# Fitting a minibinder to a Streptomyces anti-sigma factor antagonist

How does a small protein hold on to a surface that is part oily and part polar? This site on a Streptomyces anti-sigma factor antagonist is mostly helical, with leucines and a methionine set among serines, threonines and charged side chains. A partner has to cover the hydrophobic groups while making up for the water it displaces from the polar ones.

All structures and binding effects here are inferred by computation, not observed in experiments.

The target: MVAQVVAQEGGADVVALVGEIDYDSAQVFSDCLLDRLADAAGGEGGPRPCRVVLDLSAMGFMDSYGLSRVLAHERLLRASGGWLRLAAPHGQTRRLLETTGMEDVLPVHPDVPSALAGADRPGPAESL

The starting 91-residue minibinder: SKEEEFKEKLRKLLKKIYLLILELEDPNDADALAEIAELVIEMIENPNKKDVFKREFPAKEAYKRAKKAVKDPEEFEELIEELEELVEEYA

Computed backbone of the complex, before any changes:
């Protein structure tokens, strides 16, 4: 499994996930996100919000351990004043998000441009 | 159907497990809750495997680790009791 920053746009990092994320490989994802958080915290000009789009277009498989790490790091990004958005889930990964109901919790978008432009979460229209 | 009702209740509990993960102070503690979630997902996909859940879930180390990690241990215990009751009632 590979996690790599492939673009930086509008104050956000686009991180491509390639392969499979499971119990054995989830740390590769965690290390990438922790590096982004550290960069946001220690950059010149002081701390800034950490904003990440996860590009899932090349992700073949995600298990419950992988998803749990995504959620745990979403909390950290949100604590920085930033956000985590998912782009282009498909196949088994899309089914996992549907089965777990996480598309109600995490912003899921059809592609990276939509995620960069999009809202943080579905359903804030009911934030009243 | 009885089976579809069972799955729908499992999905609601599964969502609650992932919401507990969002509350964790330490992201490394998520693995214990994820182990429980994996068993629930397997039951949703294979509802005739409830006996597997009962055998695997009393793997008490995952329960102990999850209980220590969550913000509200009583909320976690109630969730697990609800899950156990649901599995027991489905025939």
């Amino acid at each position: 499994m590979v996690a790599q920053v492939v673009a930086q746009e509008g104050g956000a990092d686009v991180v491509a996930l390639v392969g499979e994320i499971d119990y054995d490989s989830a740390q590769v994802f965690s290390d990438c996100l922790l590096d982004r958080l550290a960069d946001a915290a220690g950059g010149e000009g002081g701390p800034r919000p950490c904003r990440v789009v996860l590009d899932l277009s090349a992700m073949g498989f995600m298990d419950s351990y992988g998803l749990s790490r995504v959620l745990a790091h979403e909390r950290l990004l949100r604590a920085s004043g930033g956000w985590l958005r998912l782009a282009a889930p498909h196949g088994q990964t899309r089914r996992l998000l549907e089965t777990t109901g996480m598309e109600d919790v995490l912003p899921v978008h059809p592609d990276v441009p939509s995620a960069l432009a999009g809202a943080d979460r579905p359903g804030p229209a009911e934030s009243l | 159907s009885k089976e579809e009702e069972f799955k729908e209740k499992l999905r609601k509990l599964l969502k609650k497990i992932y919401l507990l993960i969002l509350e964790l102070e330490d992201p490394n503690d998520a693995d214990a809750l994820a182990e429980i979630a994996e068993l629930v997902i397997e039951m949703i996909e294979n509802p005739n495997k409830k006996d597997v859940f009962k055998r695997e879930f009393p793997a008490k180390e995952a329960y102990k680790r999850a209980k220590k990690a969550v913000k509200d241990p009583e909320e976690f215990e109630e969730l697990i009791e609800e899950l156990e009751e649901l599995v027991e009632e489905y025939a």

Every swap is made in the binder, and each variant is compared with the template, meaning the best design up to that point.

## The second helix and the target's Ser64

Ala34Trp, within the binding region, is predicted to disfavor binding. The original alanine rests against the target's Tyr65, with a backbone hydrogen bond to its Ser64. With tryptophan, no reliable placement of the binder emerges, which suggests too little room for an indole ring.

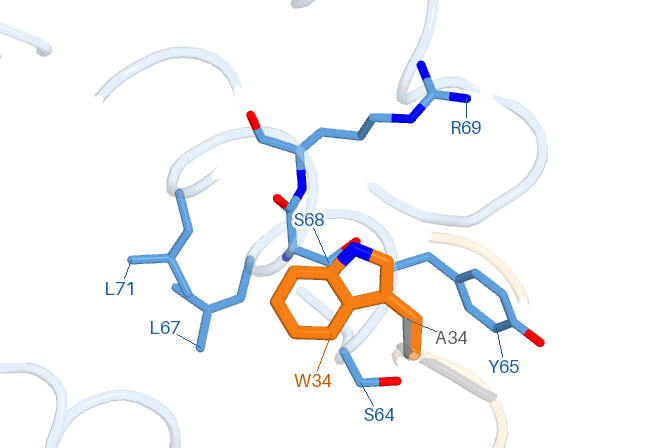
Ala34Trp overlaid on the earlier pose near the target's Ser64, Tyr65 and Ser68, with the old side chain gray, the new one orange and target residues blue. These views use one predicted model apiece and draw its polar contacts as dashes; the discussion ignores those that don't recur across predictions.

If the binder acquires Ala37Gly, the complex is expected to be more stable. Either residue only grazes the target's Ser64, but other contacts shift. The binder's Tyr18 gains a hydrogen bond to that serine and its Leu19 meets the target's Met102 and Val105, while its Ala34 loses the backbone bond. Removing a methyl group may let the binder settle differently. This variant becomes the template.

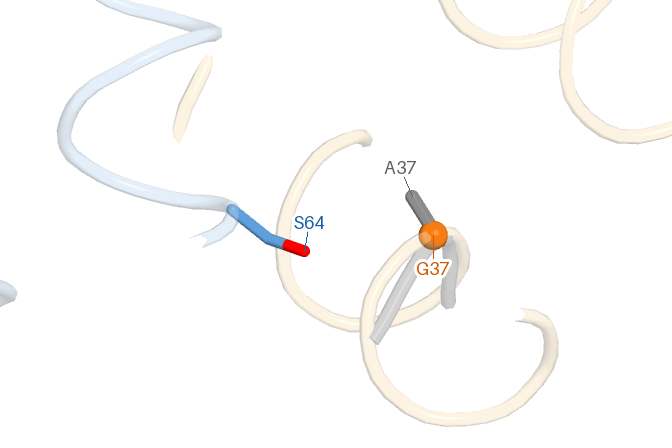
Ala37Gly beside the target's Ser64.

Ala34Phe yields a binder modelled to grip far less firmly than the template. Alanine lies against the target's Ser64 and Tyr65, whereas phenylalanine leaves the docking uncertain. As with tryptophan, bulk is the likely problem.

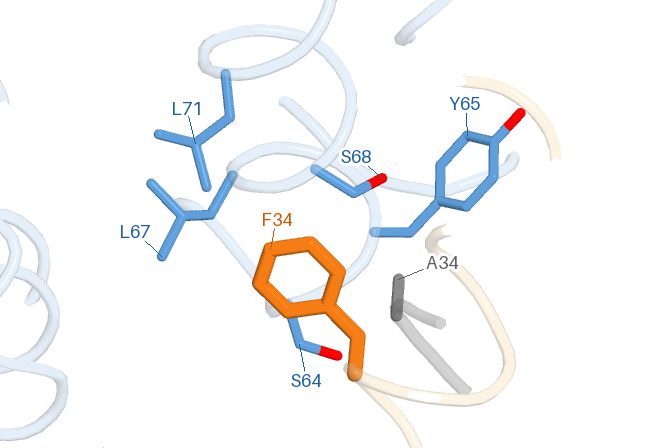
Ala34Phe near the target's Ser64, Tyr65 and Ser68.

## The first helix and the loop after it

For Ile21Leu, the prediction is a large loss of affinity. Isoleucine nestles against the target's Ser68, Leu71 and Ala72, and leucine gives no dependable complex. The two are isomers with similar hydrophobicity, so this patch may care about where the side chain branches.

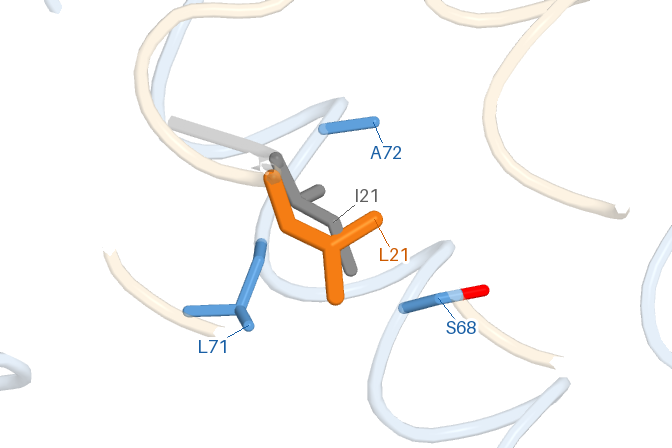
Ile21Leu overlaid on the earlier pose by the target's Ser68, Leu71 and Ala72.

The computed affinity of Leu24Tyr comes out far behind the template's. This loop leucine only brushes the target's Arg75, yet with tyrosine the binder finds no convincing position. Such a faint contact does not explain the loss.

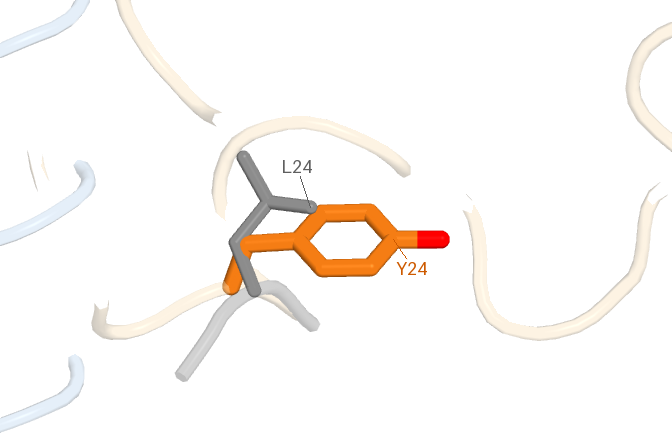
Leu24Tyr overlaid on the earlier pose, with no target residue near enough to draw.

The short version for Lys15Arg: binding is predicted to be worse. Lysine lies against the target's Gly101 and forms a salt bridge with its Asp104. Arginine keeps the positive charge but trades these contacts for a hydrogen bond to that glycine's backbone, apparently a poor substitute for the ion pair.

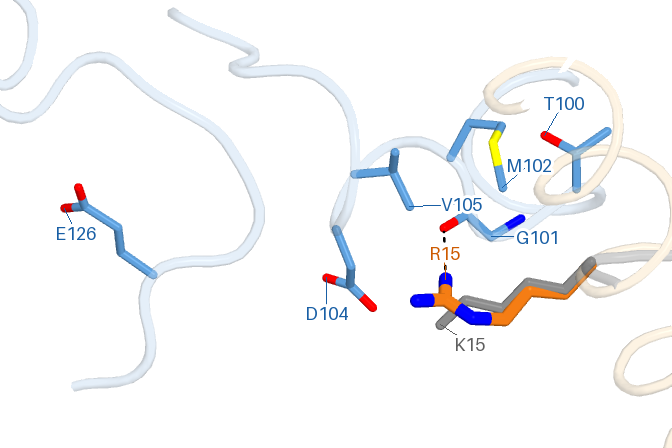
Lys15Arg near the target's Gly101 and Asp104.

Glu23Ala is predicted to strongly disfavor binding. The glutamate makes only glancing contact with the target's Arg75, but the alanine variant cannot be placed with confidence. Longer-range attraction between the opposite charges might matter, though the contacts leave this unresolved.

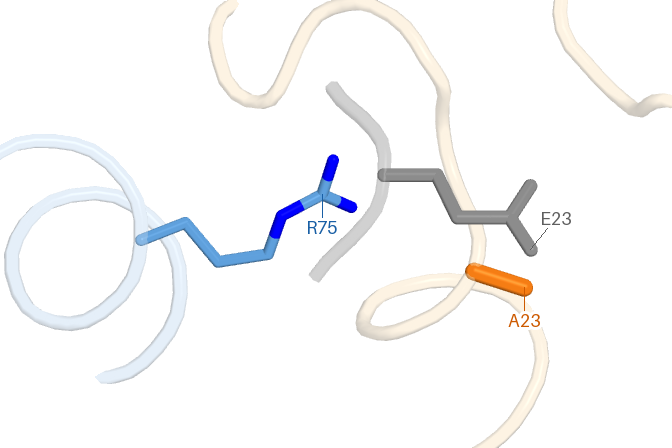
Glu23Ala beside the target's Arg75.

## Side chains facing the target's Tyr65 and Asp104

With Ala34Leu, the complex is expected to be much less stable. Alanine's fit against the target's Ser64 and Tyr65 gives way to an unreliable docking. Leucine is not aromatic, which points to size as the difficulty it shares with tryptophan and phenylalanine.

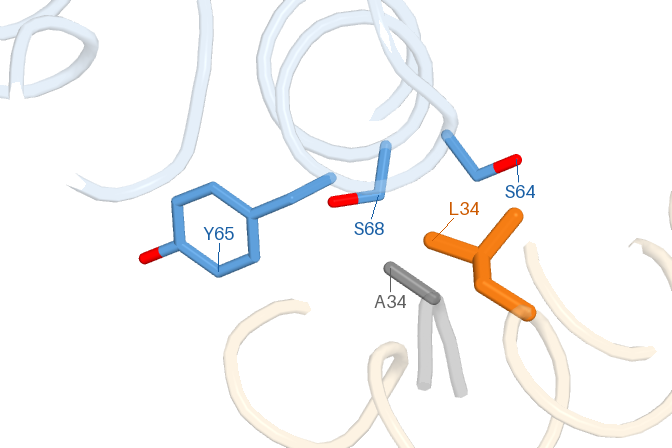
Ala34Leu near the target's Ser64, Tyr65 and Ser68.

Lys15Leu gives a binder with a far weaker predicted grip. Leucine cannot reproduce lysine's salt bridge to the target's Asp104, and no trustworthy arrangement emerges. Both replacements tried here give up that bridge, and leucine also removes the charge, which may be why it fares worse than arginine.

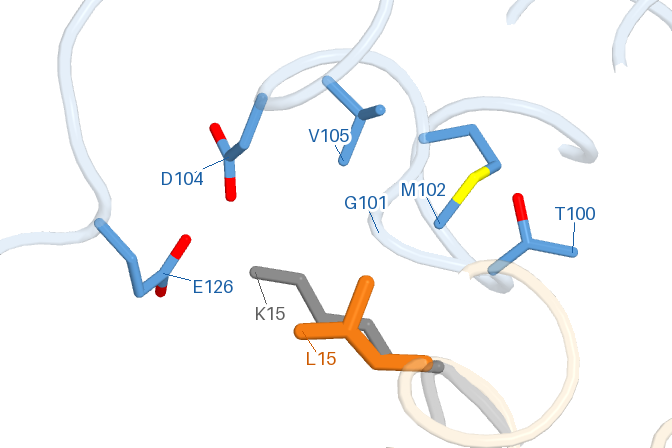
Lys15Leu overlaid on the earlier pose near the target's Gly101 and Asp104.

For Glu35Trp, the prediction is essentially no change in affinity. Both side chains lean on the target's Tyr65. The binder's Ala34 exchanges packing against the target's Ser64 for a backbone hydrogen bond, and the binder's Glu38 comes close to the like-charged target Asp63. The position seems to have room for a ring without rewarding it, and the template keeps glutamate.

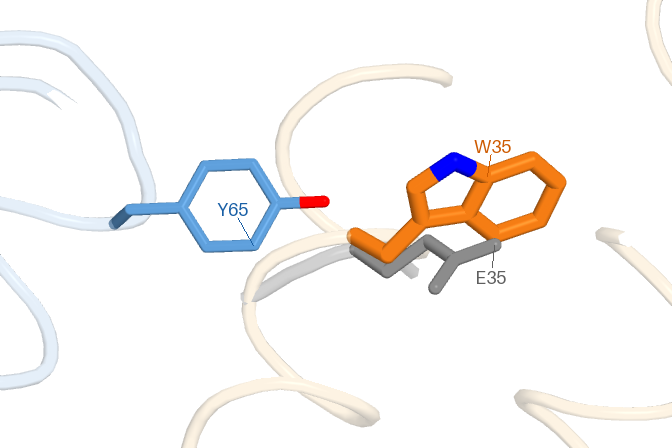
Glu35Trp against the target's Tyr65.

## The rim by the target's Arg69 and the hydrophobic patch

The computed affinity of Asn28Glu comes out far ahead, making this the new template. Asparagine has no lasting contact with the target, and glutamate only skims its Arg69. Some packing is even lost, between the binder's Leu19, Pro27 and Ala30 and the target's Val105, Leu76 and Ser68, respectively. The contacts do not account for the gain, though glutamate generally suits a helix better than asparagine does.

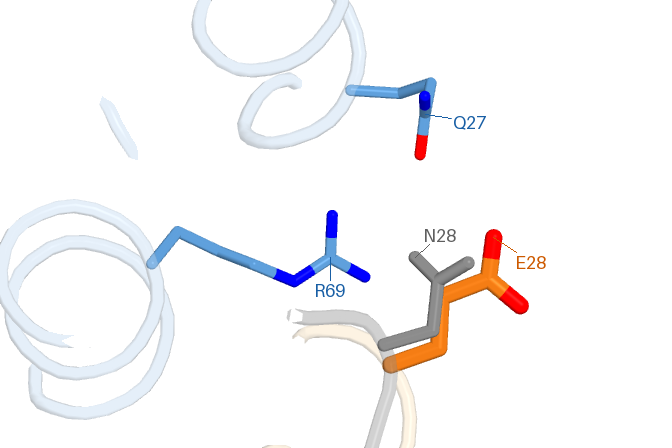
Asn28Glu near the target's Gln27 and Arg69.

In short, Tyr18Phe is predicted to bind better. Both rings sit against the target's Ser64, Leu67, Leu71, Thr100 and Met102. Burying a hydroxyl costs energy unless it is well paired, so the plain ring probably suits this largely hydrophobic patch. Phenylalanine is carried forward.

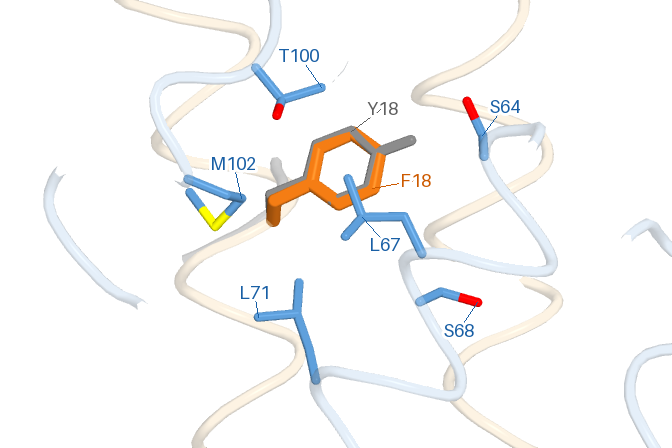
Tyr18Phe among the target's Ser64, Leu67, Leu71, Thr100 and Met102.

Glu28Gln is predicted to have a roughly neutral influence on binding. Glutamate's faint contacts with the target's Gln27 and Arg69 disappear at no evident cost. Negative charge is therefore unlikely to explain the advantage over asparagine, while the length and helix preference that glutamine shares might. The template keeps glutamate.

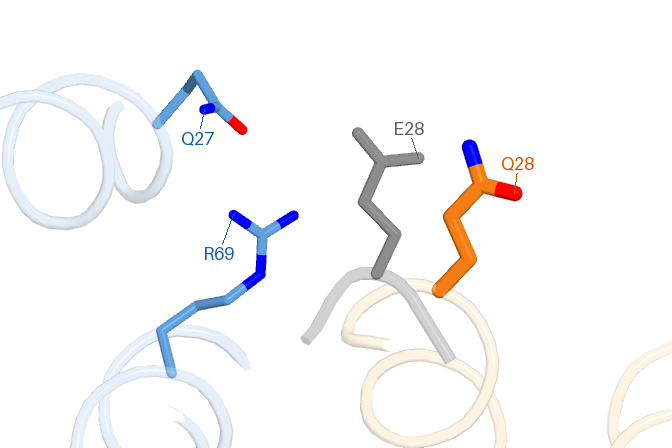
Glu28Gln near the target's Gln27 and Arg69.

## Along the target's helix from Ser64 to Leu76

If the binder acquires Leu24Phe + Ala34Gly + Ala69Leu, the complex is expected to be more stable. Phenylalanine keeps the backbone hydrogen bond that Leu24 makes by now to the target's Arg75. Glycine replaces alanine's packing on the target's Ser64 and Tyr65 with a backbone bond to the serine. The binder's position 69 has no steady target contact in either form.

Elsewhere, the binder's Pro27 and Ala30 gain backbone bonds to the target's Arg69 and Ser68, respectively. The binder's Phe18 also reaches that serine, while its Glu38 loses a hydrogen bond to the target's Ser64. This suggests a closer approach of the helices, but no single swap can take the credit. All three enter the template.

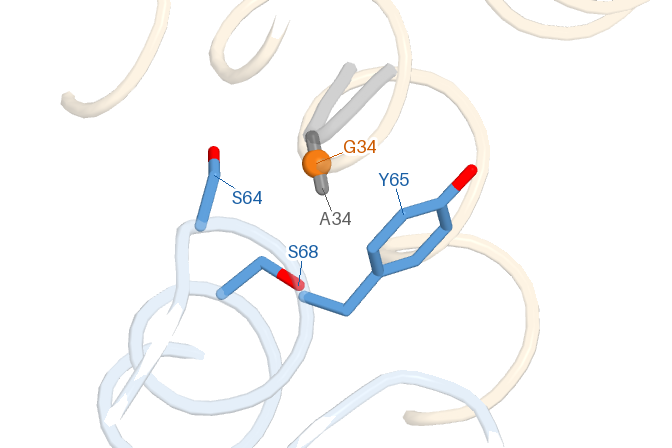
Ala34Gly near the target's Ser64, Tyr65 and Ser68.

Arg11Gln + Pro27Phe + Gly34Ser yields a binder modelled to grip far less firmly. Glutamine touches the target's Thr99 as arginine does. Phenylalanine lies against the target's Arg69, Ala72 and His73, giving up proline's backbone bond to Arg69 and its contact with Leu76. Serine presses against the target's Ser64 and Tyr65 but loses glycine's backbone bond.

Some packing appears elsewhere, but the binder's Lys15 loses its salt bridge, and its Phe18 and Leu19 lose contact with the target's Ser68 and Met102, respectively. Added bulk may shift the binder, though the swaps cannot be judged separately.

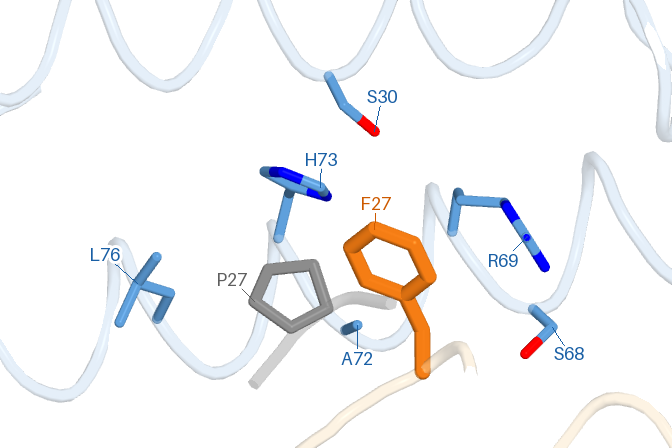
Pro27Phe near the target's Arg69, Ala72, His73 and Leu76.

For Pro27Tyr, the prediction is a large loss of affinity. Proline fits against the target's His73 and Leu76 and makes a backbone bond to its Arg69, whereas tyrosine leaves the binding mode undefined. The aromatic ring may be too large, or proline's rigidity may help shape the start of the binder's second helix.

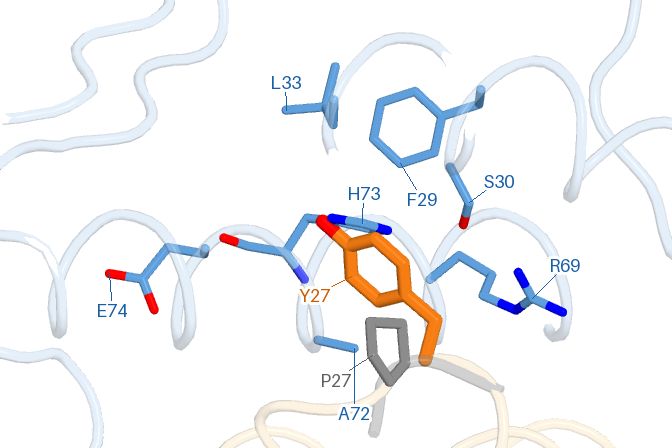
Pro27Tyr overlaid on the earlier pose near the target's Arg69, Ala72 and His73.

The computed affinity of Pro27Tyr + Gly34Leu + Glu35Phe comes out far behind. The template's backbone bonds to the target's Arg69 and Ser64, and its contact with Tyr65, give way to a complex too uncertain to interpret. Tyrosine at 27 and leucine at 34 each fared badly alone, so little can be learned about phenylalanine at 35.

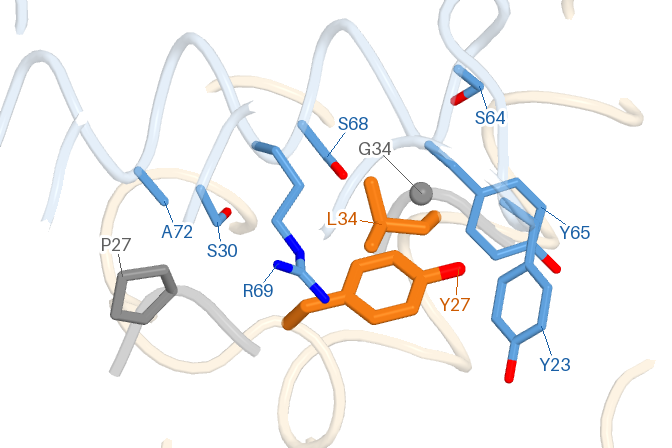
Pro27Tyr + Gly34Leu overlaid on the earlier pose near the target's Ser64, Tyr65, Arg69 and Ala72.

## The whole interface

The best design carries Tyr18Phe + Leu24Phe + Asn28Glu + Ala34Gly + Ala37Gly + Ala69Leu. It has a confidently modelled interface and is predicted to bind far better than the starting design.

Its sequence: SKEEEFKEKLRKLLKKIFLLILEFEDPEDADALGEIGELVIEMIENPNKKDVFKREFPAKEAYKRAKKLVKDPEEFEELIEELEELVEEYA

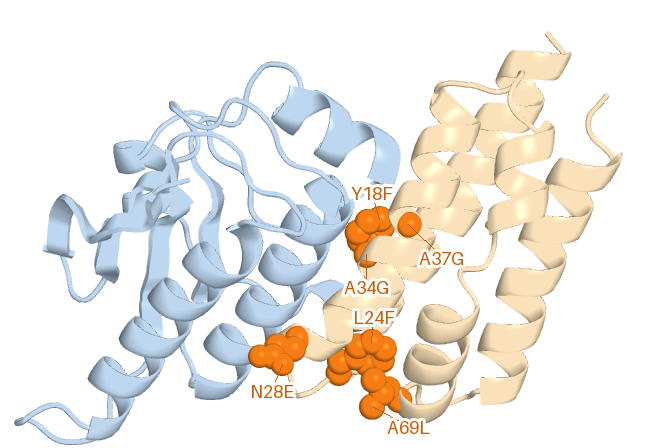
The final complex, with the target pale blue, the binder pale orange and side chains that differ from the start as orange spheres.

On the binder's first helix, the predictions favor hydrophobic coverage. Phe18 lies over the target's Leu67, Leu71, Thr100 and Met102, and Ile21 meets its Ser68, Leu71 and Ala72, with the binder's Leu14, Leu19 and Leu22 packing around them. At the edges, the predictions favor keeping Lys15 paired with the target's Asp104 and Glu23 near its Arg75. The binder's Asp31 also forms a salt bridge to the target's Arg69, though it is never varied.

On the second helix, they favor compact residues that allow a close approach: proline at 27, glycine or alanine at 34, and glycine at 37. Glutamate or glutamine suits position 28, and position 35 accepts glutamate or tryptophan. They argue against bulky side chains at 27 and 34, tyrosine at 24, and even the conservative-looking swaps Ile21Leu and Lys15Arg.